The target was the 50S ribosomal protein L17 from the Microgenomates group.

Target sequence: MRHNIYGKHLGRTKNERTSLFKSLIGSLILHGSITTTQTKAKAIKGLTDKIITQAKNKQSFSSSFLTQKKVTDKLFNEVVPSLEKRKSGFTSIVKMGPRKGDNSMMVKMKLLMEEKKAKSKKKI

Starting nanobody (VHH), numbered sequentially along the chain: DVQLQASGGGSVQAGGSLRLSCVASQNISSKYNMGWYRQVPGSQRERVALIGRKGISYAGSVEGRFTISRDNAKNSIYLQMNNLKPEDSAVYYCRARSYNMYWGQGTQVTVSS

Modelled complex:
Amino acid sequence: MRHNIYGKHLGRTKNERTSLFKSLIGSLILHGSITTTQTKAKAIKGLTDKIITQAKNKQSFSSSFLTQKKVTDKLFNEVVPSLEKRKSGFTSIVKMGPRKGDNSMMVKMKLLMEEKKAKSKKKI
Amino acid sequence: DVQLQASGGGSVQAGGSLRLSCVASQNISSKYNMGWYRQVPGSQRERVALIGRKGISYAGSVEGRFTISRDNAKNSIYLQMNNLKPEDSAVYYCRARSYNMYWGQGTQVTVSS
Repeated sequence: MRHNIYGKHLGRTKNERTSLFKSLIGSLILHGSITTTQTKAKAIKGLTDKIITQAKNKQSFSSSFLTQKKVTDKLFNEVVPSLEKRKSGFTSIVKMGPRKGDNSMMVKMKLLMEEKKAKSKKKI
Repeated sequence: DVQLQASGGGSVQAGGSLRLSCVASQNISSKYNMGWYRQVPGSQRERVALIGRKGISYAGSVEGRFTISRDNAKNSIYLQMNNLKPEDSAVYYCRARSYNMYWGQGTQVTVSS
């Protein structure tokens, strides 16, 4: 019910865009993956890379998109260590197909964290 | 600002143990992701162990041999290092990370063959 045919354009203001990006980036960091539109995933990809690069390398960390302690704690304690070998390209985006309604291309965006392999069978 | 004082380094034979301590100037348990890093001359500092609000992580090279712990009453973290190898020889640094990153002075660990 967000669209209104007689109303004003539902374009995003700067504050609305910042709030959207905080939510998307926060969810990506907290959960390791998000499902969203291709347009939104592309919009946050560079921002996410910059945030992770700062967290890995800079003595002072600052981001307008990460204000919650739980997100920052996840970033420094789990995400950065899992990405320690990578210098760039910390995410992948995989198309999932258009969604019903507006046919927006949906994607799954993942942090390329080093995952433990499925345990190989132990020799005995 | 957080001030960090690391201690407990020394010389030990391979297979031996050492326990590092890091004392902070203020309560660290709820605000900072704490950890140990190490550095060999000519190389970058590398992560050894991290302890945060929700978890602990180790570098793969030390997992199973090193144990990080925290004593909130003493504003301290520790690194128990068992089964030490010559490759573990380095200067060990304590770190507190939030939006700012604070380092302690290093403590030397030397493991002889």

All structures and outcomes were computed, so each comparison reflects a predicted interface rather than a measured affinity.

## Trial 1

Variant I51P/I56L was predicted to lower affinity relative to the starting design, which served as the first baseline. Both mutations lay in CDR2, where proline may have strained the backbone. Neither design could be placed reliably on the target, so contacts offered no explanation.

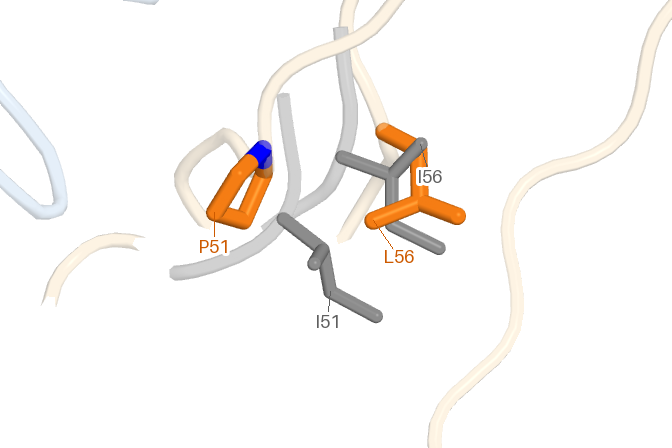
Binder mutations I51P and I56L are shown with old side chains gray and new ones orange, with no target residue (otherwise blue) close enough to be drawn. Here and below, any dashes link polar atoms that lie close in one sampled model; only those that persist from model to model count as bonds in the text.

## Trial 2

Our calculations indicated that R53H with Y99H disfavored complex formation. Histidine replaced a positive side chain in CDR2 and a larger aromatic one in CDR3. The binding mode remained undefined, and the decline could not be traced to a contact.

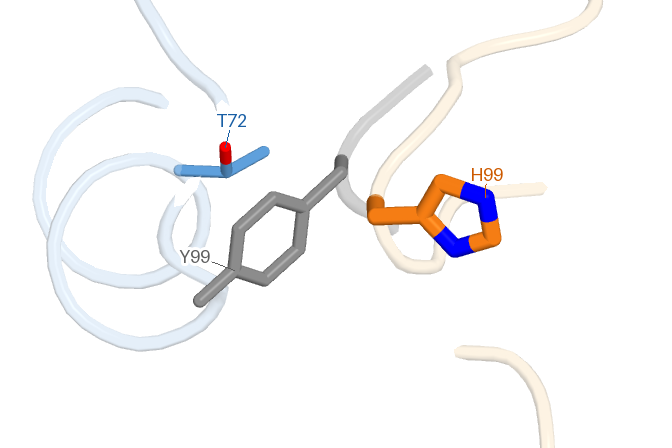
Y99H is shown with target Thr72.

## Trial 3

In the R53S/R97V variant, the modelled association was weaker than in the baseline. A long, positive side chain was removed from each of CDR2 and CDR3, again without yielding an interpretable interface.

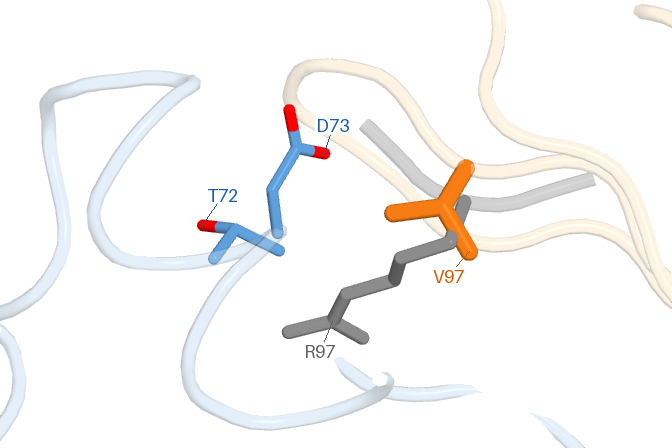
R97V is shown with target Thr72 and Asp73.

## Trial 4

With N33H, L50N, Y99M and M101Y applied, predicted binding was reduced. The mutations spanned all three CDRs, but the nanobody's position stayed uncertain and their effects could not be separated. The starting design remained the baseline.

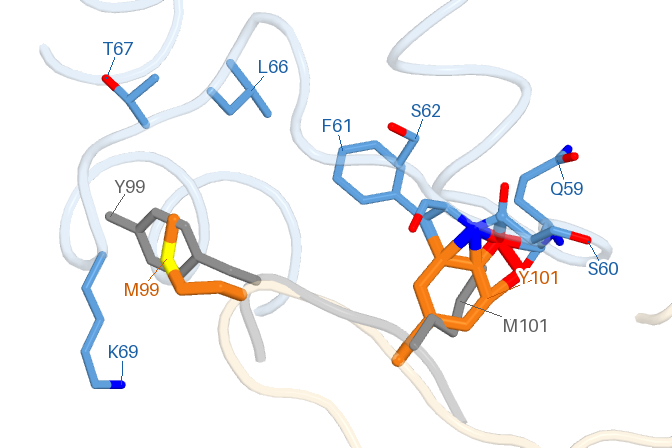
M101Y and Y99M are shown with target residues including Gln59, Ser60, Phe61 and Leu66.

## Trial 5

Our model estimated that Y32T with G55L greatly boosted binding. A well-defined complex emerged, in which binder Leu55 in CDR2 rested against target Pro81, Ser82, Glu115 and Lys116, while binder Thr32 in CDR1 only grazed target Asn77.

Leucine supplied a nonpolar surface that glycine lacked, a plausible match for the proline ring. Removing the bulky tyrosine may also have eased the approach, so neither mutation could be credited alone. Both were carried forward.

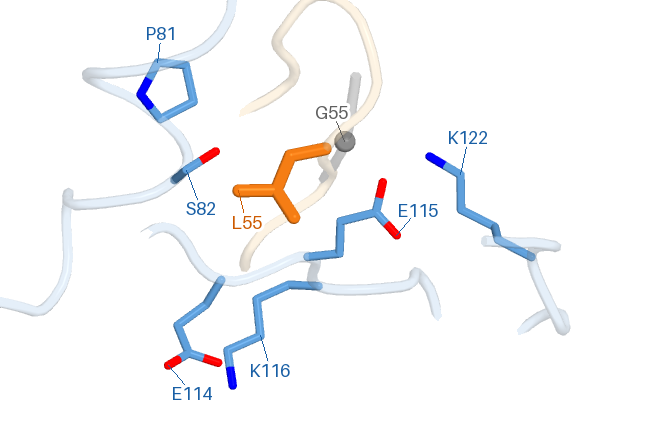
G55L is shown with target residues including Pro81, Ser82, Glu115 and Lys116.

## Trial 6

The L55Y/R97V mutant was expected to bind far less avidly than the baseline. Binder Arg97 in CDR3 had hydrogen-bonded to the backbone of target Ala55 and Lys58 and lain against target Phe76. Valine could not donate those bonds, and tyrosine may have fitted poorly in leucine's place beside target Pro81. The complex was no longer well defined.

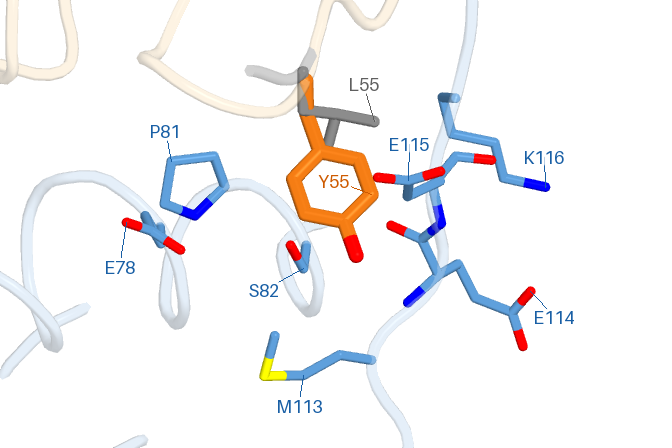
L55Y is superposed on the baseline complex near target Glu78, Pro81, Ser82 and Glu115.

## Trial 7

Variant L50V/K54R was predicted to enhance affinity. In CDR2, binder Lys54 had made only marginal contact with target Glu78, whereas arginine, with its longer reach, formed a salt bridge to it. Binder Val50 kept leucine's contact with target Glu84, which also gained a salt bridge from binder Arg95. Better pairing with these acidic residues may have explained the gain, and the variant became the baseline.

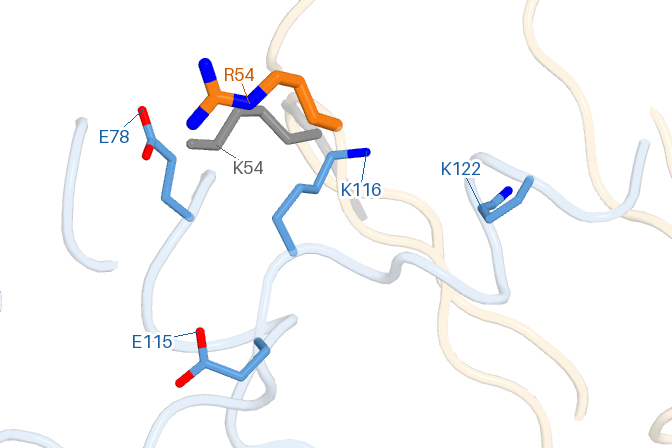
K54R is shown with target Glu78, Glu115, Lys116 and Lys122.

## Trial 8

Our calculations indicated that R54N, S98T and Y99R together favored complex formation. Binder Asn54 replaced the salt bridge to target Glu78 with a hydrogen bond, and binder Arg53 lost contact with that glutamate. In CDR3, Thr98 brushed target Phe76 much as serine had.

Binder Arg99 kept the backbone pairing with target Phe61 and the contact with target Thr72. It gave up tyrosine's hydrogen bond to Thr72 and its packing against target Phe61 and Phe76, but bonded to the backbone of target Leu66. Binder Arg97 added bonds to the backbone of target Gln54 and Gln59. These gains may have outweighed the losses, and all three mutations were retained.

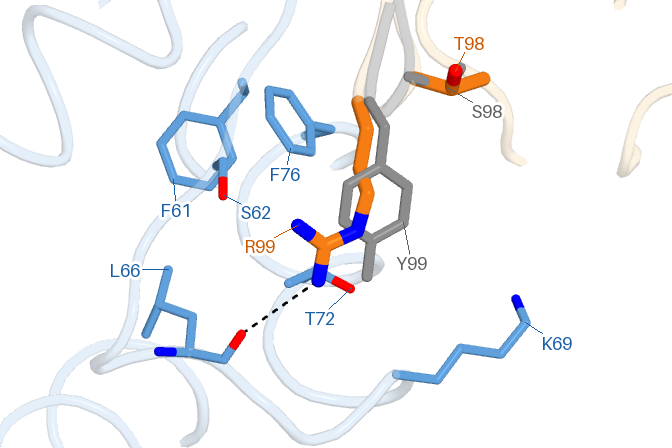
Y99R and S98T are shown with target residues including Phe61, Leu66, Thr72 and Phe76.

## Trial 9

In the N33L/L55K/N100Y variant, the modelled association was much weaker than in the baseline, and no reliable placement was found. Binder Asn33 in CDR1 had hydrogen-bonded to the backbone of target Phe76, which a leucine side chain could not do. Lysine put a charge at binder position 55, previously nonpolar against target Pro81. Tyrosine displaced binder Asn100, the CDR3 hydrogen-bond partner of target Ser60. Any of these changes could have been responsible.

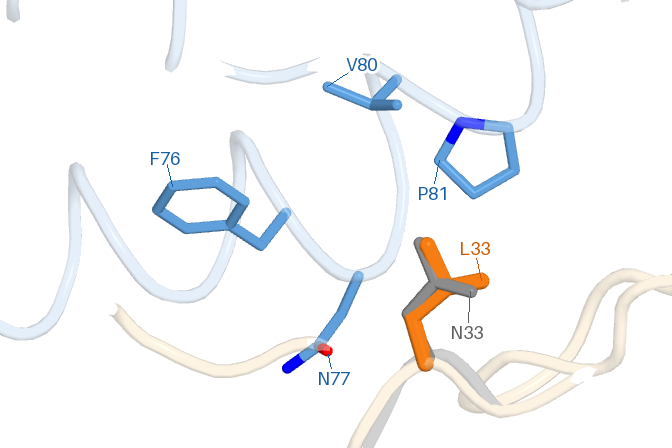
N33L is shown with target Phe76, Asn77, Val80 and Pro81.

## Trial 10

With K31L and T98Y applied, predicted binding was sharply reduced and the nanobody's orientation became uncertain. Binder Lys31 in CDR1 and Thr98 in CDR3 had only skimmed target Asn77 and Phe76, respectively, so lost contacts did not explain the drop. A large ring at position 98 may have disturbed the loop between binder residues 97 and 99.

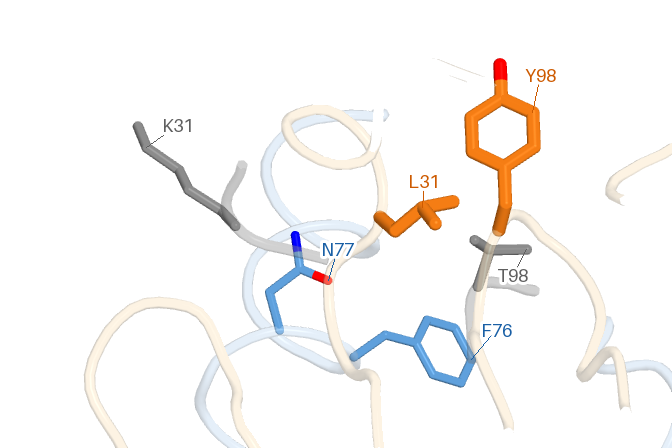
T98Y and K31L are superposed on the baseline complex near target Phe76 and Asn77.

## Trial 11

Our model estimated that G52H, S57K and M101L together greatly diminished binding, leaving the complex poorly defined. In CDR2, binder Gly52 had sat near target Asn77 and Pro81, perhaps with little room for a ring. Binder Ser57 had been near target Lys85, which could repel a lysine. In CDR3, Met101 had lain along target Asn57 and Gln59, pairing with the latter's backbone, and branched leucine may have suited that surface less well.

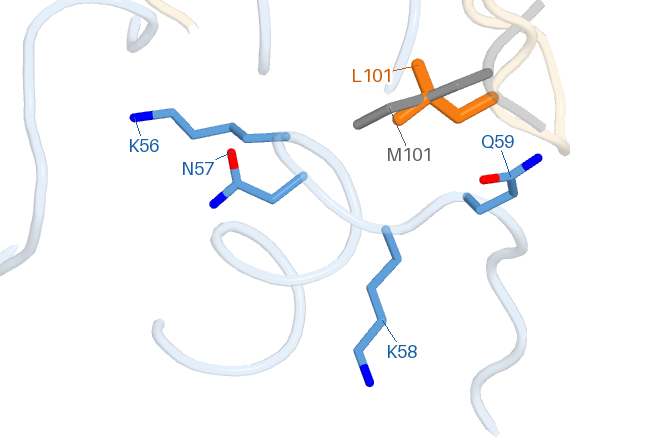
M101L is shown with target Lys56, Asn57, Lys58 and Gln59.

## Trial 12

The R53D/N54K/L55A/R99Y mutant was expected to bind more avidly than the baseline. Binder Asp53 preserved the backbone pairing with target Asn77, although it brought a like charge near target Glu78. Binder Lys54 made no lasting contact, giving up asparagine's bond to that glutamate. Binder Ala55 still met target Pro81 and Ser82, suggesting that a methyl group sufficed there.

Binder Tyr99 lost the bond to target Leu66 but regained the hydrogen bond to target Thr72 and the packing against target Phe76. Elsewhere, binder Arg97 released target Gln54 and Gln59, and binder Val50 reached target Pro81. Target Glu84 gained a contact with binder Ser57 and a salt bridge with framework Arg47. A closer fit around Pro81 and Glu84 may have offset the losses, and all four mutations entered the baseline.

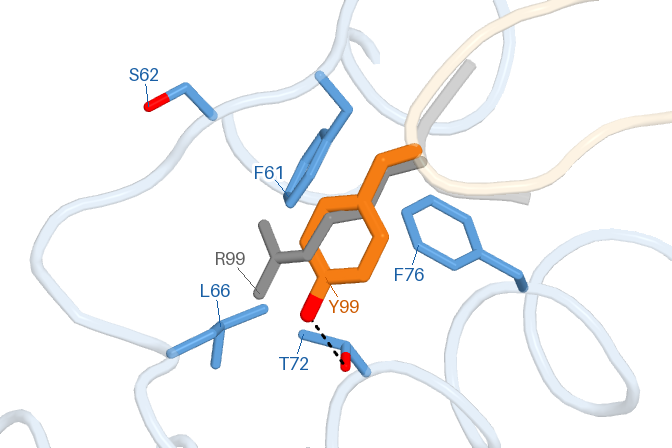
R99Y is shown with target residues including Phe61, Leu66, Thr72 and Phe76.

## Trial 13

Variant V50E/S57N/R97K/Y99E was predicted to lower affinity severely, and it had no dependable binding mode. Binder Val50 and Ser57 had both touched target Glu84, so glutamate at position 50 probably introduced repulsion. In CDR3, Lys97 kept the charge but lacked arginine's broad hydrogen-bonding group, and Glu99 removed the ring that had contacted target Phe76.

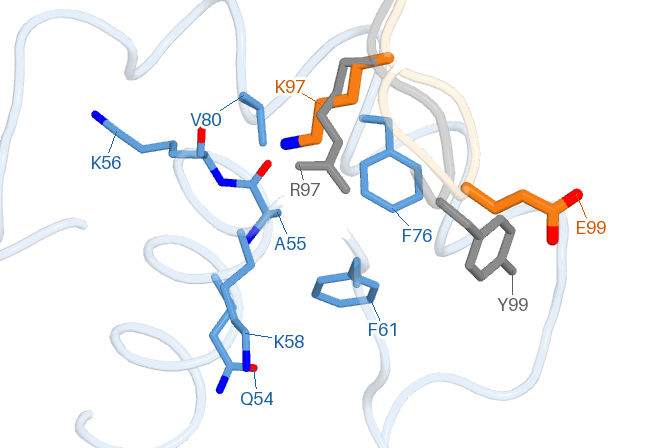
R97K and Y99E are superposed on the baseline complex near target Ala55, Lys58, Phe61 and Phe76.

## Trial 14

Our calculations indicated that I56Q, Y58Q, R95W and N100L together strongly disfavored complex formation, with the nanobody no longer reliably positioned. Binder Ile56 and Tyr58 in CDR2 and Arg95 in CDR3 had made little or no target contact, although they may have supported the loops. The clearest chemical loss was at binder position 100, where leucine could not reproduce asparagine's hydrogen bond to target Ser60.

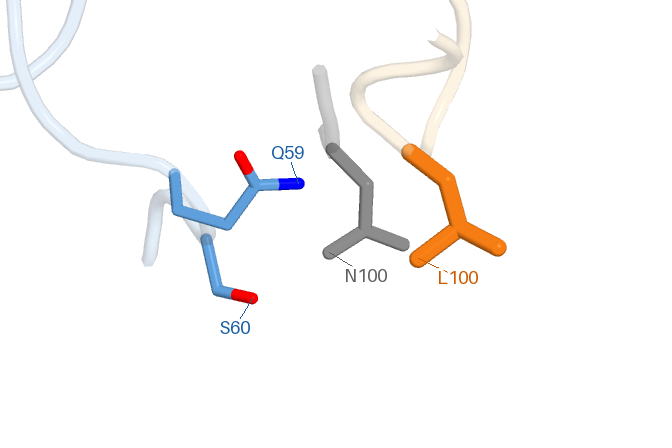
N100L is superposed on the baseline complex near target Gln59 and Ser60.

## Trial 15

In the G52W/Y99M/N100L variant, the modelled association was far weaker than in the baseline, although the interface remained interpretable. Binder Trp52 lay against target Pro81, while binder Val50 lost that contact and binder Asn33 lost its hydrogen bonds to target Phe76 and Asn77. The large ring may have pushed these neighbors away.

Binder Met99 kept the backbone pairing with target Phe61 and touched both it and Phe76, but did not bond to target Thr72. Binder Leu100 touched target Ser60 without hydrogen bonding. The added nonpolar contacts apparently did not compensate for the lost polar ones.

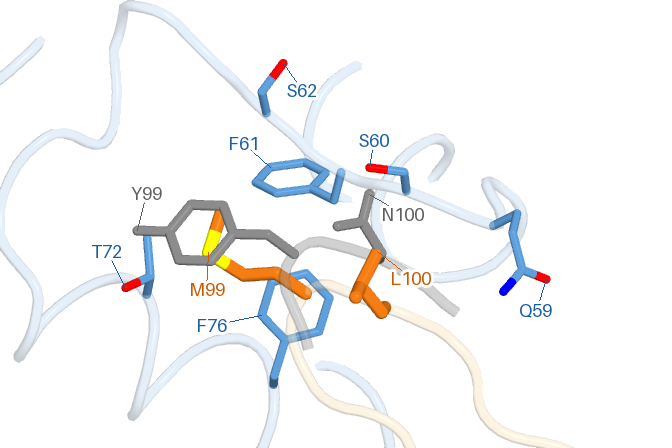
Y99M and N100L are shown with target residues including Ser60, Phe61, Thr72 and Phe76.

## Trial 16

With R97K and Y99Q applied, predicted binding fell steeply and the complex became ill defined. Both CDR3 replacements could still donate hydrogen bonds, but they lacked the broad, flat groups that had rested against target Phe76. This suggested that shape mattered as well as polarity at one or both positions.

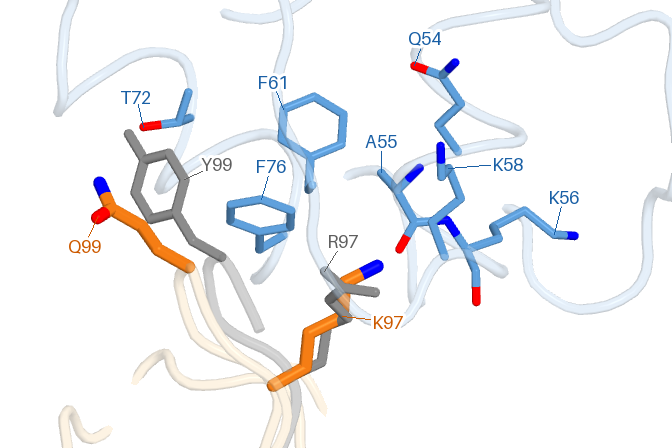
Y99Q and R97K are superposed on the baseline complex near target Ala55, Lys58, Thr72 and Phe76.

## Trial 17

Our model estimated that R97H, Y99L and N100T together greatly diminished binding, and it found no consistent placement. Binder His97 was probably too short to reach the backbone of target Ala55 and Lys58. Leu99 had no hydroxyl for target Thr72, and Thr100 may not have reached target Ser60.

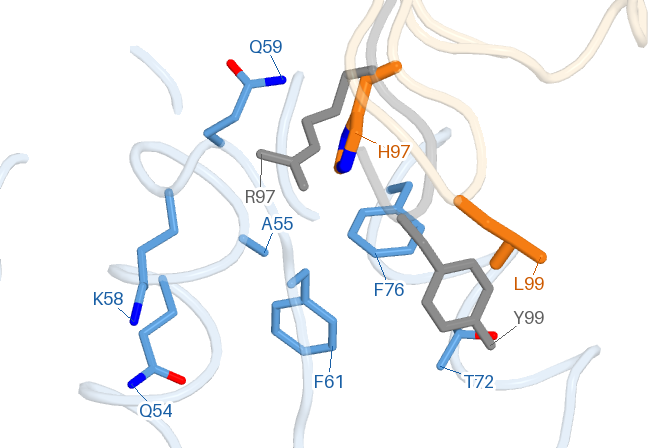
R97H and Y99L are superposed on the baseline complex near target Ala55, Lys58, Thr72 and Phe76.

## Trial 18

The N33R/S57K mutant was expected to bind far less avidly than the baseline, and its position was unresolved. Arginine may have been too large for the site of binder Asn33, between target Phe76 and Pro81. Lysine at binder position 57 could in principle have paired with target Glu84, but would also have been near target Lys85.

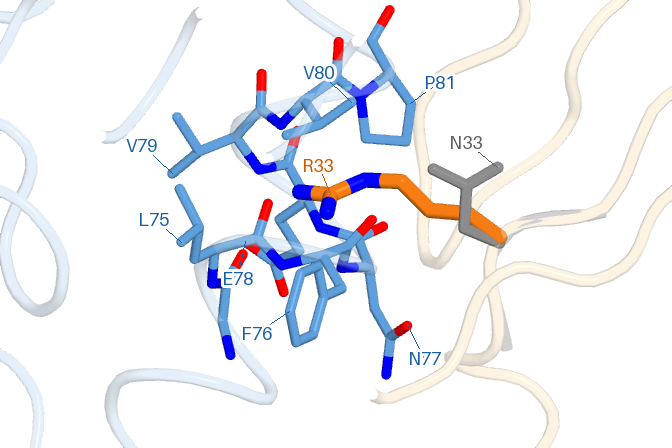
N33R is superposed on the baseline complex near target residues Lys74 through Pro81.

## Trial 19

Variant N33M/S57D/R97K/Y99P was predicted to lower affinity markedly, with no trustworthy complex. Binder Met33 lacked the amide that had bonded to target Phe76, Asp57 placed an acid beside target Glu84, and Lys97 again replaced arginine. Binder Pro99 had no backbone NH and probably disrupted the pairing with target Phe61. The baseline was unchanged.

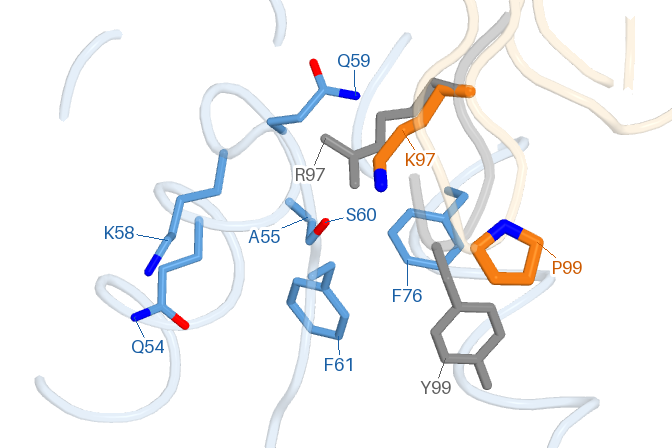
R97K and Y99P are superposed on the baseline complex near target Ala55, Lys58, Phe61 and Phe76.

## Final design and target preferences

The best design came from trial 12 and was predicted to bind far better than the start, through a well-defined interface. Its net mutations were Y32T, L50V, R53D, G55A and S98T, with positions 54 and 99 back at their original residues.

Final sequence: DVQLQASGGGSVQAGGSLRLSCVASQNISSKTNMGWYRQVPGSQRERVAVIGDKAISYAGSVEGRFTISRDNAKNSIYLQMNNLKPEDSAVYYCRARTYNMYWGQGTQVTVSS

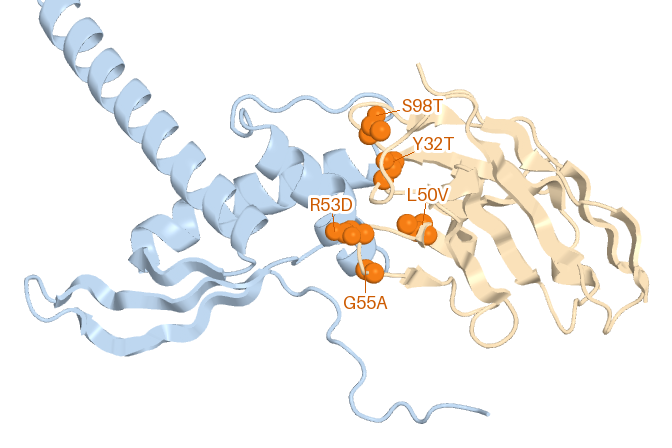
The final complex is shown with the target pale blue, the binder pale orange and side chains that differ from the start as orange spheres.

No mutation was tested alone, so the preferences at individual positions were inferred. In CDR3, the predictions favored Arg97 for bonding to the backbone of target Ala55 and Lys58, and Asn100 for bonding to target Ser60. They favored a long hydrogen-bond donor with a flat end at position 99, either tyrosine or arginine, beside target Thr72. Backbone pairing of binder residues 99 and 101 with target Phe61 and Gln59 also held this loop, with flexible Met101 lying along target Asn57 to Gln59.

Around target Phe76, Asn77 and Pro81, the predictions favored the compact amide of binder Asn33, glycine at 52 and modest nonpolar residues at 50 and 55. Binder position 53 paired through its backbone and, like 54, tolerated varied side chains. Target Glu84 and Lys85 were matched by the opposite charges of framework Arg47 and Glu63, with a small, neutral serine at binder position 57.

The predictions disfavored variants that replaced binder Arg97, Asn33 or Asn100, put large rings at 52, 55 or 98, introduced charges at 50, 55 or 57, or placed shorter or nonpolar side chains at 99.